The target is a STAS domain-containing protein from Chloroflexota, possibly a single domain of it.

Target sequence: MTPLHEEHVALPETILGGRDATTREELLSRFRAMPANSLLVLDLETVQFMDYSWADEIIASLLKASRKAKAPRFVVVRQPSISVSESIEAAVSLHGLTCVKVDSEGKASVLGNLSPSLRQTYDMAVARGQISAQDLPDALSPSTKSNRLKELERRGLLYRVGEEVIDGGGRRFIYEPVR

Starting nanobody, numbered sequentially along the chain: QVQLQESGGGLVAAGGSLRLSCAASGNVDDILATGWYRQAPGKERELVASIRANDFTDYADSVKGRFTISRDNAKNTVYLAMASLKPEDTAVYYCAASVIDLDIDFIEDAKGFQYWGQGTQVTVSS

Folding the sequences together gives this model.
């Protein structure tokens, strides 16, 4: 097991778009400089207000940078309030992006648009700690199982931690949830 | 505010090769997906190949092993290398770009693309 390298960033209690351009550029620059298998953790516990514009300018931009990165780098938000979560949900949904939220009890969930089957698969990965195609329902074809895990990986919701050789010489990848 | 320009189409004999280019200009940093689609007369537009984040690529079954999609970020250009061309590959080929992070279902159905090129004709003679 190779844990993600975490970098934590705390944010001001009130965050408004257009007034935090330096913060945006600093966060993006810092994120792009992080090594492979790093996790940028936005600690939102003390954030009382974040408008939609900041969520769009910063959170969506970080997620876009994560999706465009040549090396795997990830973003999570921790302990957002209900209203901050709604701002993030609205911003990421507009772009088709998804963002991992970790609540005060440590439970991970996904903000944004994710199909019921992909969301169920992510939730299973959270509950088990690890997931592979072997864990998905037997009624699904092998290609369907693999495609669901690959799509969650592409979205930055799972990351690959290993592989195992199976009968017949094929390989099965092992994933952990980004949290 | 993205513009797409296709080039590289033409007439080619069966078994030949072509490389299509899709050059993007404007707010190119917003692009999250690029796809090549084709439409033959009287038929629906269909996916040929797509490229998404981290060079995730998808191909129609009919072109796997013959076509390759690639990206040159320095030139903001996506290429479709087409080899072993068959008469059934004859179509107008369209480049499409999305600023939305599309799932494969949207890609396969040509949904969620905001920007389309004008198309380039590929004709494969028997």

All structures and binding effects described here are predicted by computer, and none has been measured in a laboratory.

The first round makes the mutation D103E in the binder's CDR3, and it is predicted to strengthen binding greatly. D103 forms salt bridges with target R154 and R155, but also sits near the like charge of target E151. Glutamate, one methylene longer, instead hydrogen-bonds to the backbone and side chain of target S115 and rests against S115 and L118. The extra reach probably lets the carboxylate escape repulsion and find new partners. E103 is carried forward in the current lead.

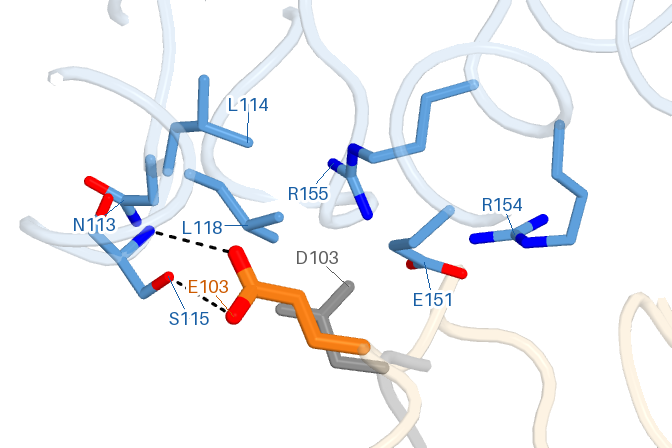
D103E near target S115, L118, E151, R154 and R155, with the old side chain gray, the new one orange and target residues blue. Only one of the repeated predictions is pictured each time, with dashes for its possible hydrogen bonds; the text counts only contacts that most of the models share.

Next comes N54K in CDR2, which is predicted to weaken binding severely. N54 lies against target R67 and K68, and with lysine there the model cannot place the binder reliably. A positive charge beside these basic residues is a plausible cause, so the lead keeps N54.

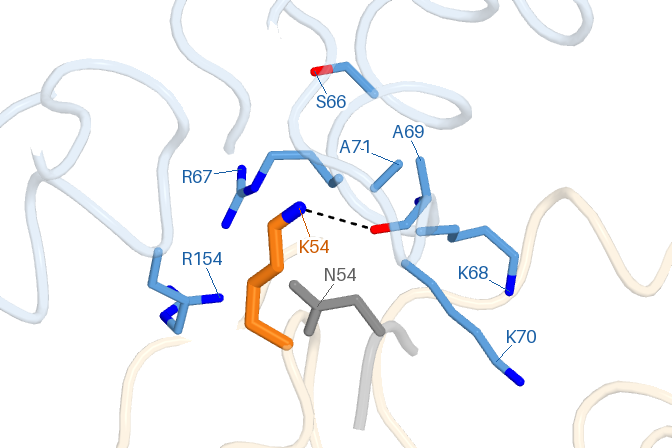
N54K beside target R67, K68, A69 and K70.

D101E, in CDR3, is computed to be highly unfavorable. D101 touches target R67 and L97, forms a salt bridge with R154, and makes backbone hydrogen bonds with H95 and R155. The mutant has no dependable binding mode and is dropped. Since the charge is unchanged, length is the likely problem: the substitution that helps at binder position 103 seems too long for this closely surrounded site.

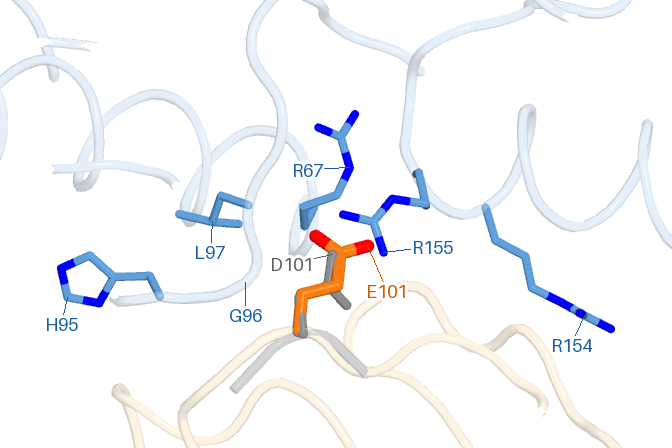
D101E among target R67, H95, L97, R154 and R155.

Round four combines L32I in CDR1 with D101N, L102G and E103V in CDR3, and the set is predicted to be very damaging. No reliable complex emerges, and the lead stands. Binder L32 and L102 make only light contact beforehand, so suspicion falls on removing the charge that pairs D101 with target R154 and the carboxylate that bonds E103 to target S115. The individual effects cannot be separated.

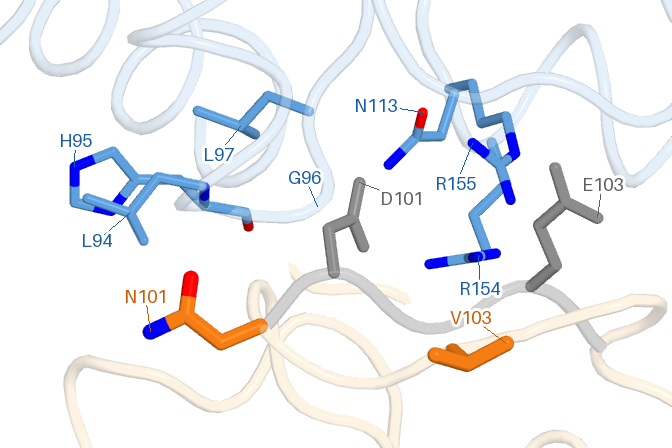
D101N and E103V near target H95, L97, R154 and R155.

D29G, F56Y, D58N and L102Y together are predicted to weaken binding sharply. Binder G29 keeps the backbone hydrogen bond to target K68, and Y102 gains one to target R154. CDR2 fares less well: Y56 only skims target R154 where F56 lay against it, N58 loses the salt bridge to target K150, and binder R52 loses its bridge to target E151. A looser CDR2 may account for the decline, and none of these mutations is kept.

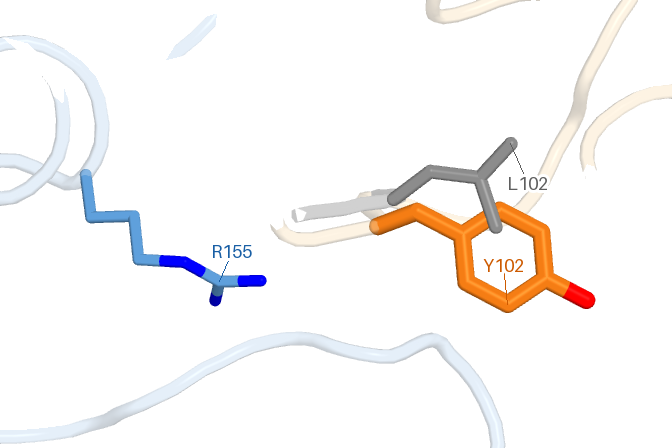
L102Y beside target R155.

Round six introduces R52Y and F56W in CDR2 with I104R and A110G in CDR3, a combination predicted to be advantageous. Y52 gives up the salt bridge to target E151 but still leans on target R154, now without a clash of positive charges. The broader ring of W56 extends its contact from target R154 to K150 and E153, whose long side chains offer methylene groups to lie against. Where I104 only brushed target E151, R104 makes a backbone hydrogen bond to it and also bonds to target N147. Position 110 has no lasting contact either way. All four enter the lead, with the credit undivided.

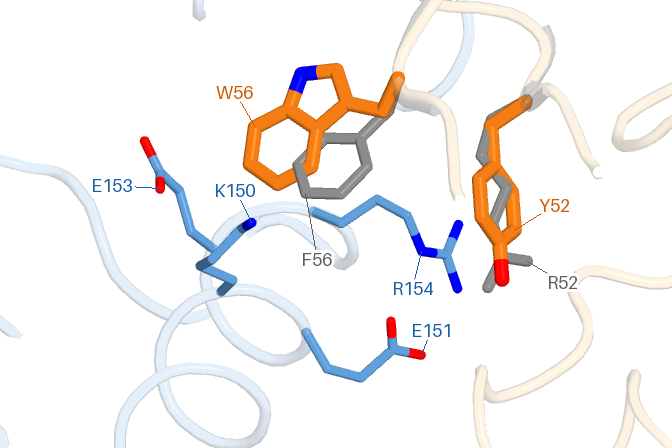
F56W and R52Y against target K150, E151, E153 and R154.

The set D29W, N54Q, D55N and L102E is computed to be strongly unfavorable. In the lead, binder D29 and L102 make backbone hydrogen bonds to target K68 and R154, N54 grazes the target's 67–70 stretch, and D55 pairs with target K70. The variant cannot be positioned with confidence and is discarded. Neutralizing D55 removes an attraction to this basic patch, which may contribute.

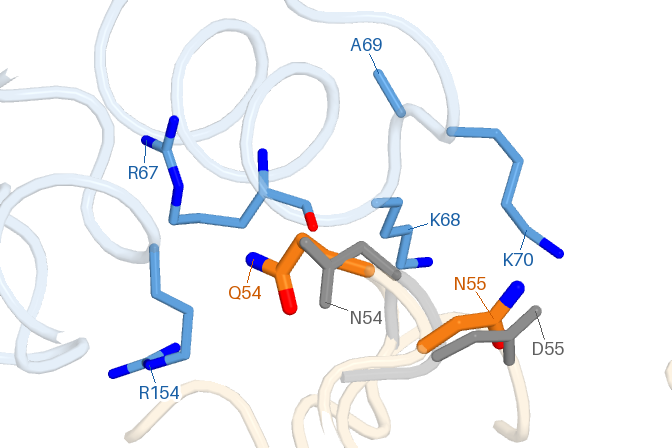
N54Q and D55N near target R67, K68 and K70, with the variant laid onto the earlier design's pose.

A large loss of binding is predicted for the following group, A53N, D55S, D101L and L102V. It enlarges binder A53, which sits against target K68, and removes the carboxylates that pair D55 with target K70 and D101 with target R154. The model finds no trustworthy arrangement, perhaps because both CDR2 and CDR3 lose charged anchors. The lead is unchanged.

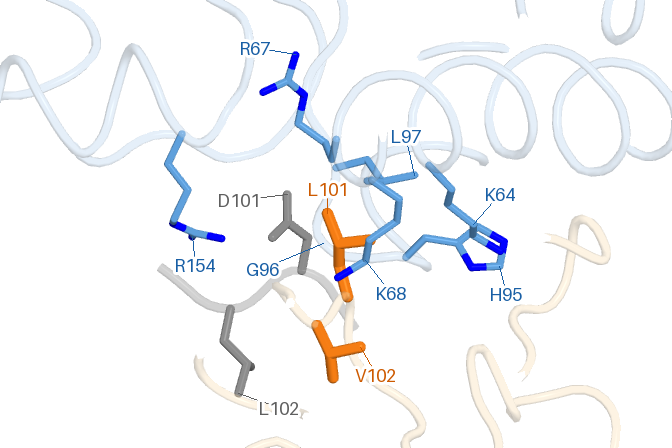
D101L and L102V near target R67, H95, L97 and R154.

Round nine tests the reversion E103D alone, and it is predicted to be highly damaging. E103 bonds to target S115, touches L118 and, in this lead, forms a salt bridge with R155. Aspartate loses these interactions and makes only glancing contact with target E151, R154 and R155. This supports reach as the deciding property, and glutamate stays.

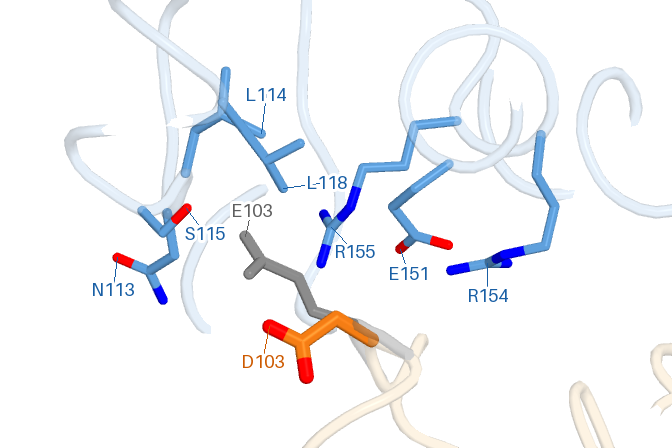
E103D among target S115, L118, E151, R154 and R155.

Made together, D29W, L32F, Y52L and R104Y are predicted to weaken binding. Binder W29 retains the backbone bond to target K68, L52 still meets target R154, and F32 trades target K68 for K64, R67 and L97. However, Y104 loses the hydrogen bonds to target N147 and E151, and binder D101 loses contact with target R67. The wider spread of F32 apparently does not compensate, and the set is left behind.

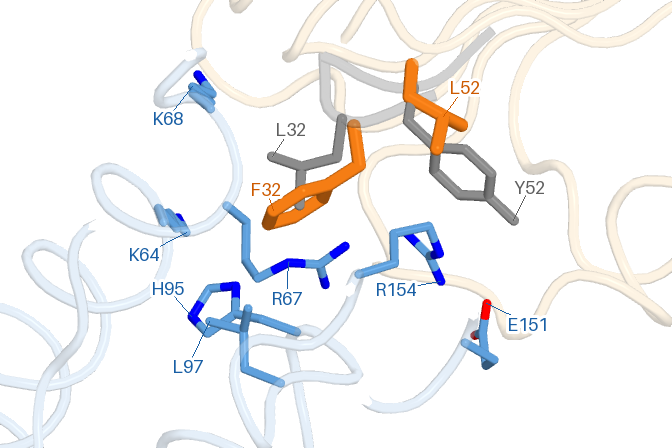
L32F and Y52L near target K64, R67, K68, L97 and R154.

Round eleven pairs the reversions W56F, E103D and R104I with D109A, and the result is computed to be unfavorable. F56 no longer reaches target K150, and I104 loses the bonds to target N147 and E151. D103 keeps a salt bridge to target R155 but gives up S115 and sits near the negative charge of E151. Binder position 109 has no steady contact before or after. The shorter side chains plausibly cover too little of the target, and the lead holds.

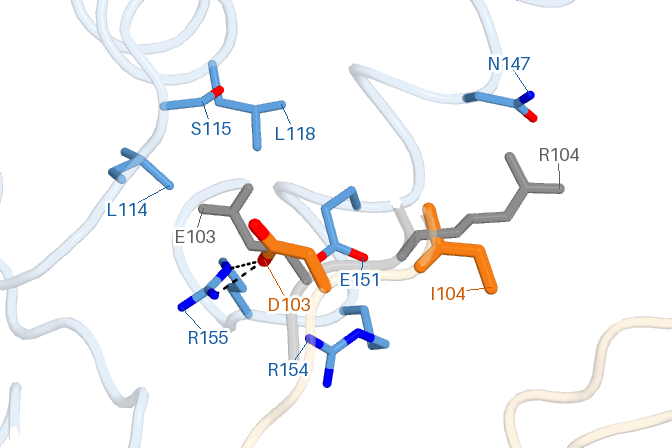
E103D and R104I near target S115, N147, E151 and R155.

The single CDR2 mutation D58I is predicted to strengthen binding. Although D58 paired with target K150 in an earlier lead, it has no stable contact in this one, and neither does isoleucine. Binder R104 even loses its hydrogen bond to target N147. The contacts do not explain the gain, but I58 joins the lead.

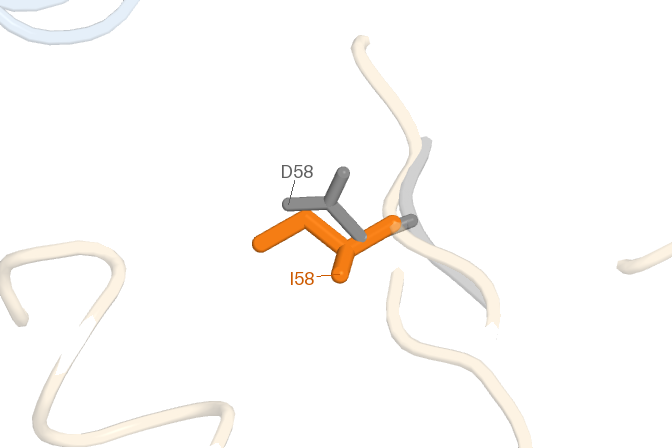
D58I, with no target residue close enough to be drawn.

L32I, D101S, L102Y and E103L are jointly predicted to weaken binding drastically. In the lead, binder L32 rests on target K68, L102 bonds through its backbone to target R154, D101 bridges target R154 and R155, and E103 bonds to target S115. The variant yields no credible complex and is dropped. As in round four, losing the carboxylates at 101 and 103 is the likeliest explanation.

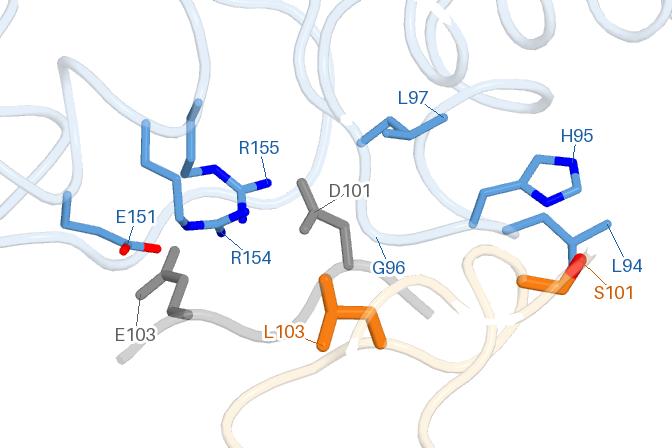
E103L and D101S near target H95, L97, R154 and R155, with the variant laid onto the earlier design's pose.

On its own, L102V is predicted to be tolerated, leaving binding about the same. Valine preserves the hydrogen bond to target R154, which comes from the backbone, although binder D101 loses its salt bridge to target R155. This suggests that L102V was not the main liability in round eight. With no clear gain, the lead keeps leucine.

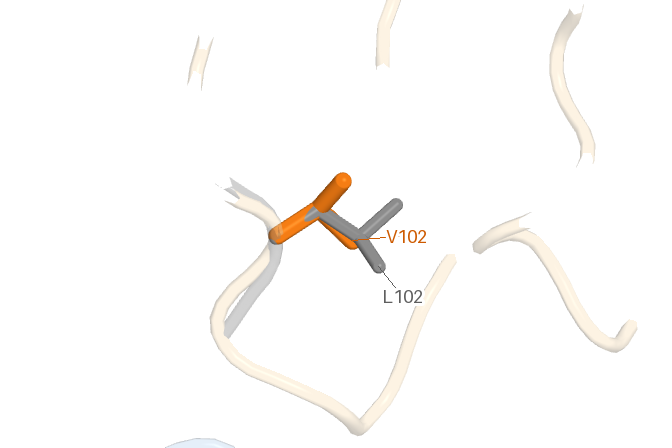
L102V, with no target residue near enough to be shown.

Y52W is computed to be unfavorable. Both rings lie against target R154, while binder D101 again loses its bridge to target R155. That same loss was tolerated with L102V, so it is an incomplete explanation. The bulkier indole may fit less comfortably, and tyrosine remains.

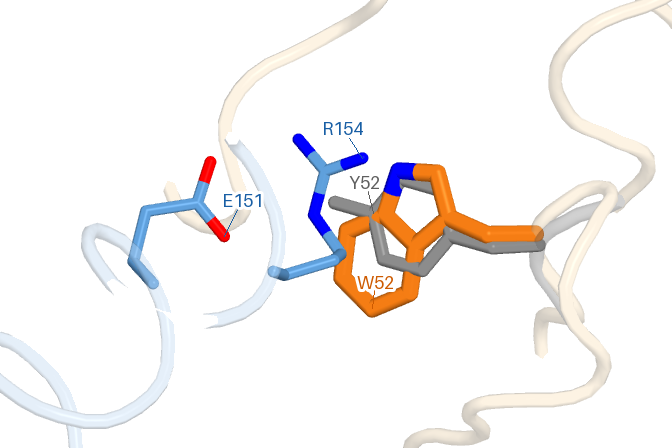
Y52W beside target E151 and R154.

With L102N, binding is predicted to weaken. The backbone hydrogen bond to target R154 survives, so the contacts give no clear reason. Since valine is accepted and asparagine is not, the position may prefer a nonpolar side chain, perhaps to support the loop's shape. L102 is retained.

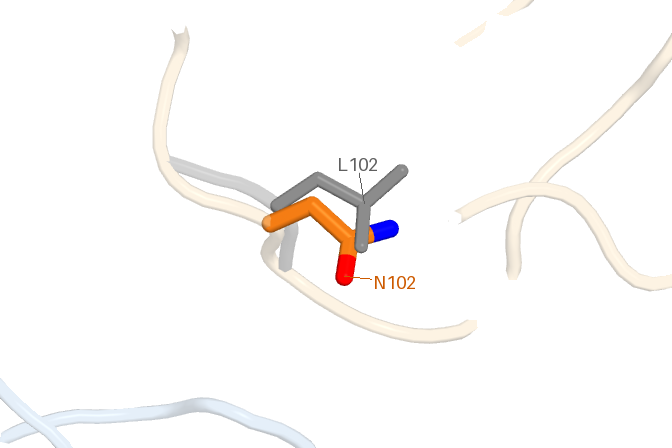
L102N, with no target residue within drawing range.

The best design overall is the lead from round twelve, carrying R52Y, F56W, D58I, D103E, I104R and A110G. It is predicted to bind far more strongly than the starting nanobody, and its interface is modelled with confidence.

Final sequence: QVQLQESGGGLVAAGGSLRLSCAASGNVDDILATGWYRQAPGKERELVASIYANDWTIYADSVKGRFTISRDNAKNTVYLAMASLKPEDTAVYYCAASVIDLERDFIEDGKGFQYWGQGTQVTVSS

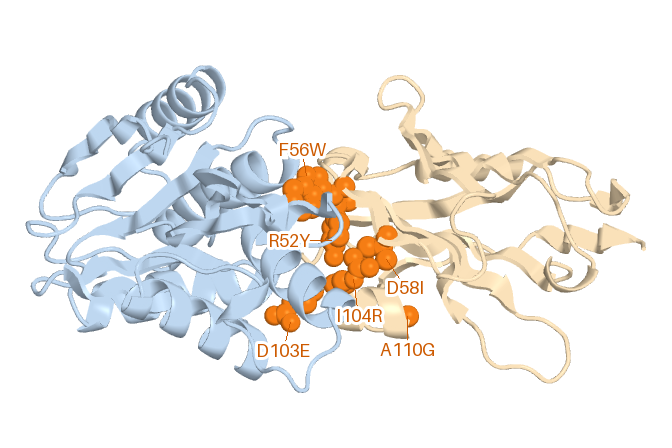
The whole final complex, with the target pale blue, the binder pale orange and side chains that differ from the start as orange spheres.

For this target, the predictions favor a CDR3 anchored by acidic side chains of particular lengths. Binder position 101 suits a short aspartate that pairs with target R154 and R155 while its backbone bonds to H95. Position 103 suits a glutamate long enough to reach target S115 and L118. Between them, leucine or valine serves at 102.

In CDR2, the favored design lays Y52 on target R154 and W56 across K150, E153 and R154, while binder R104 in CDR3 meets target N147 and E151. These three arrive together, so their separate worth is less certain. Isoleucine is favored over aspartate at 58 without any steady target contact. Near the target's basic R67, K68 and K70, the design keeps a small A53, a neutral N54 and an acidic D55.

The predictions argue against lysine at binder position 54, tryptophan at 52, asparagine at 102, lengthening D101 and shortening E103. Every combination that removes the charge at 55 or 101 is also predicted to be very damaging, though neither loss is tested alone.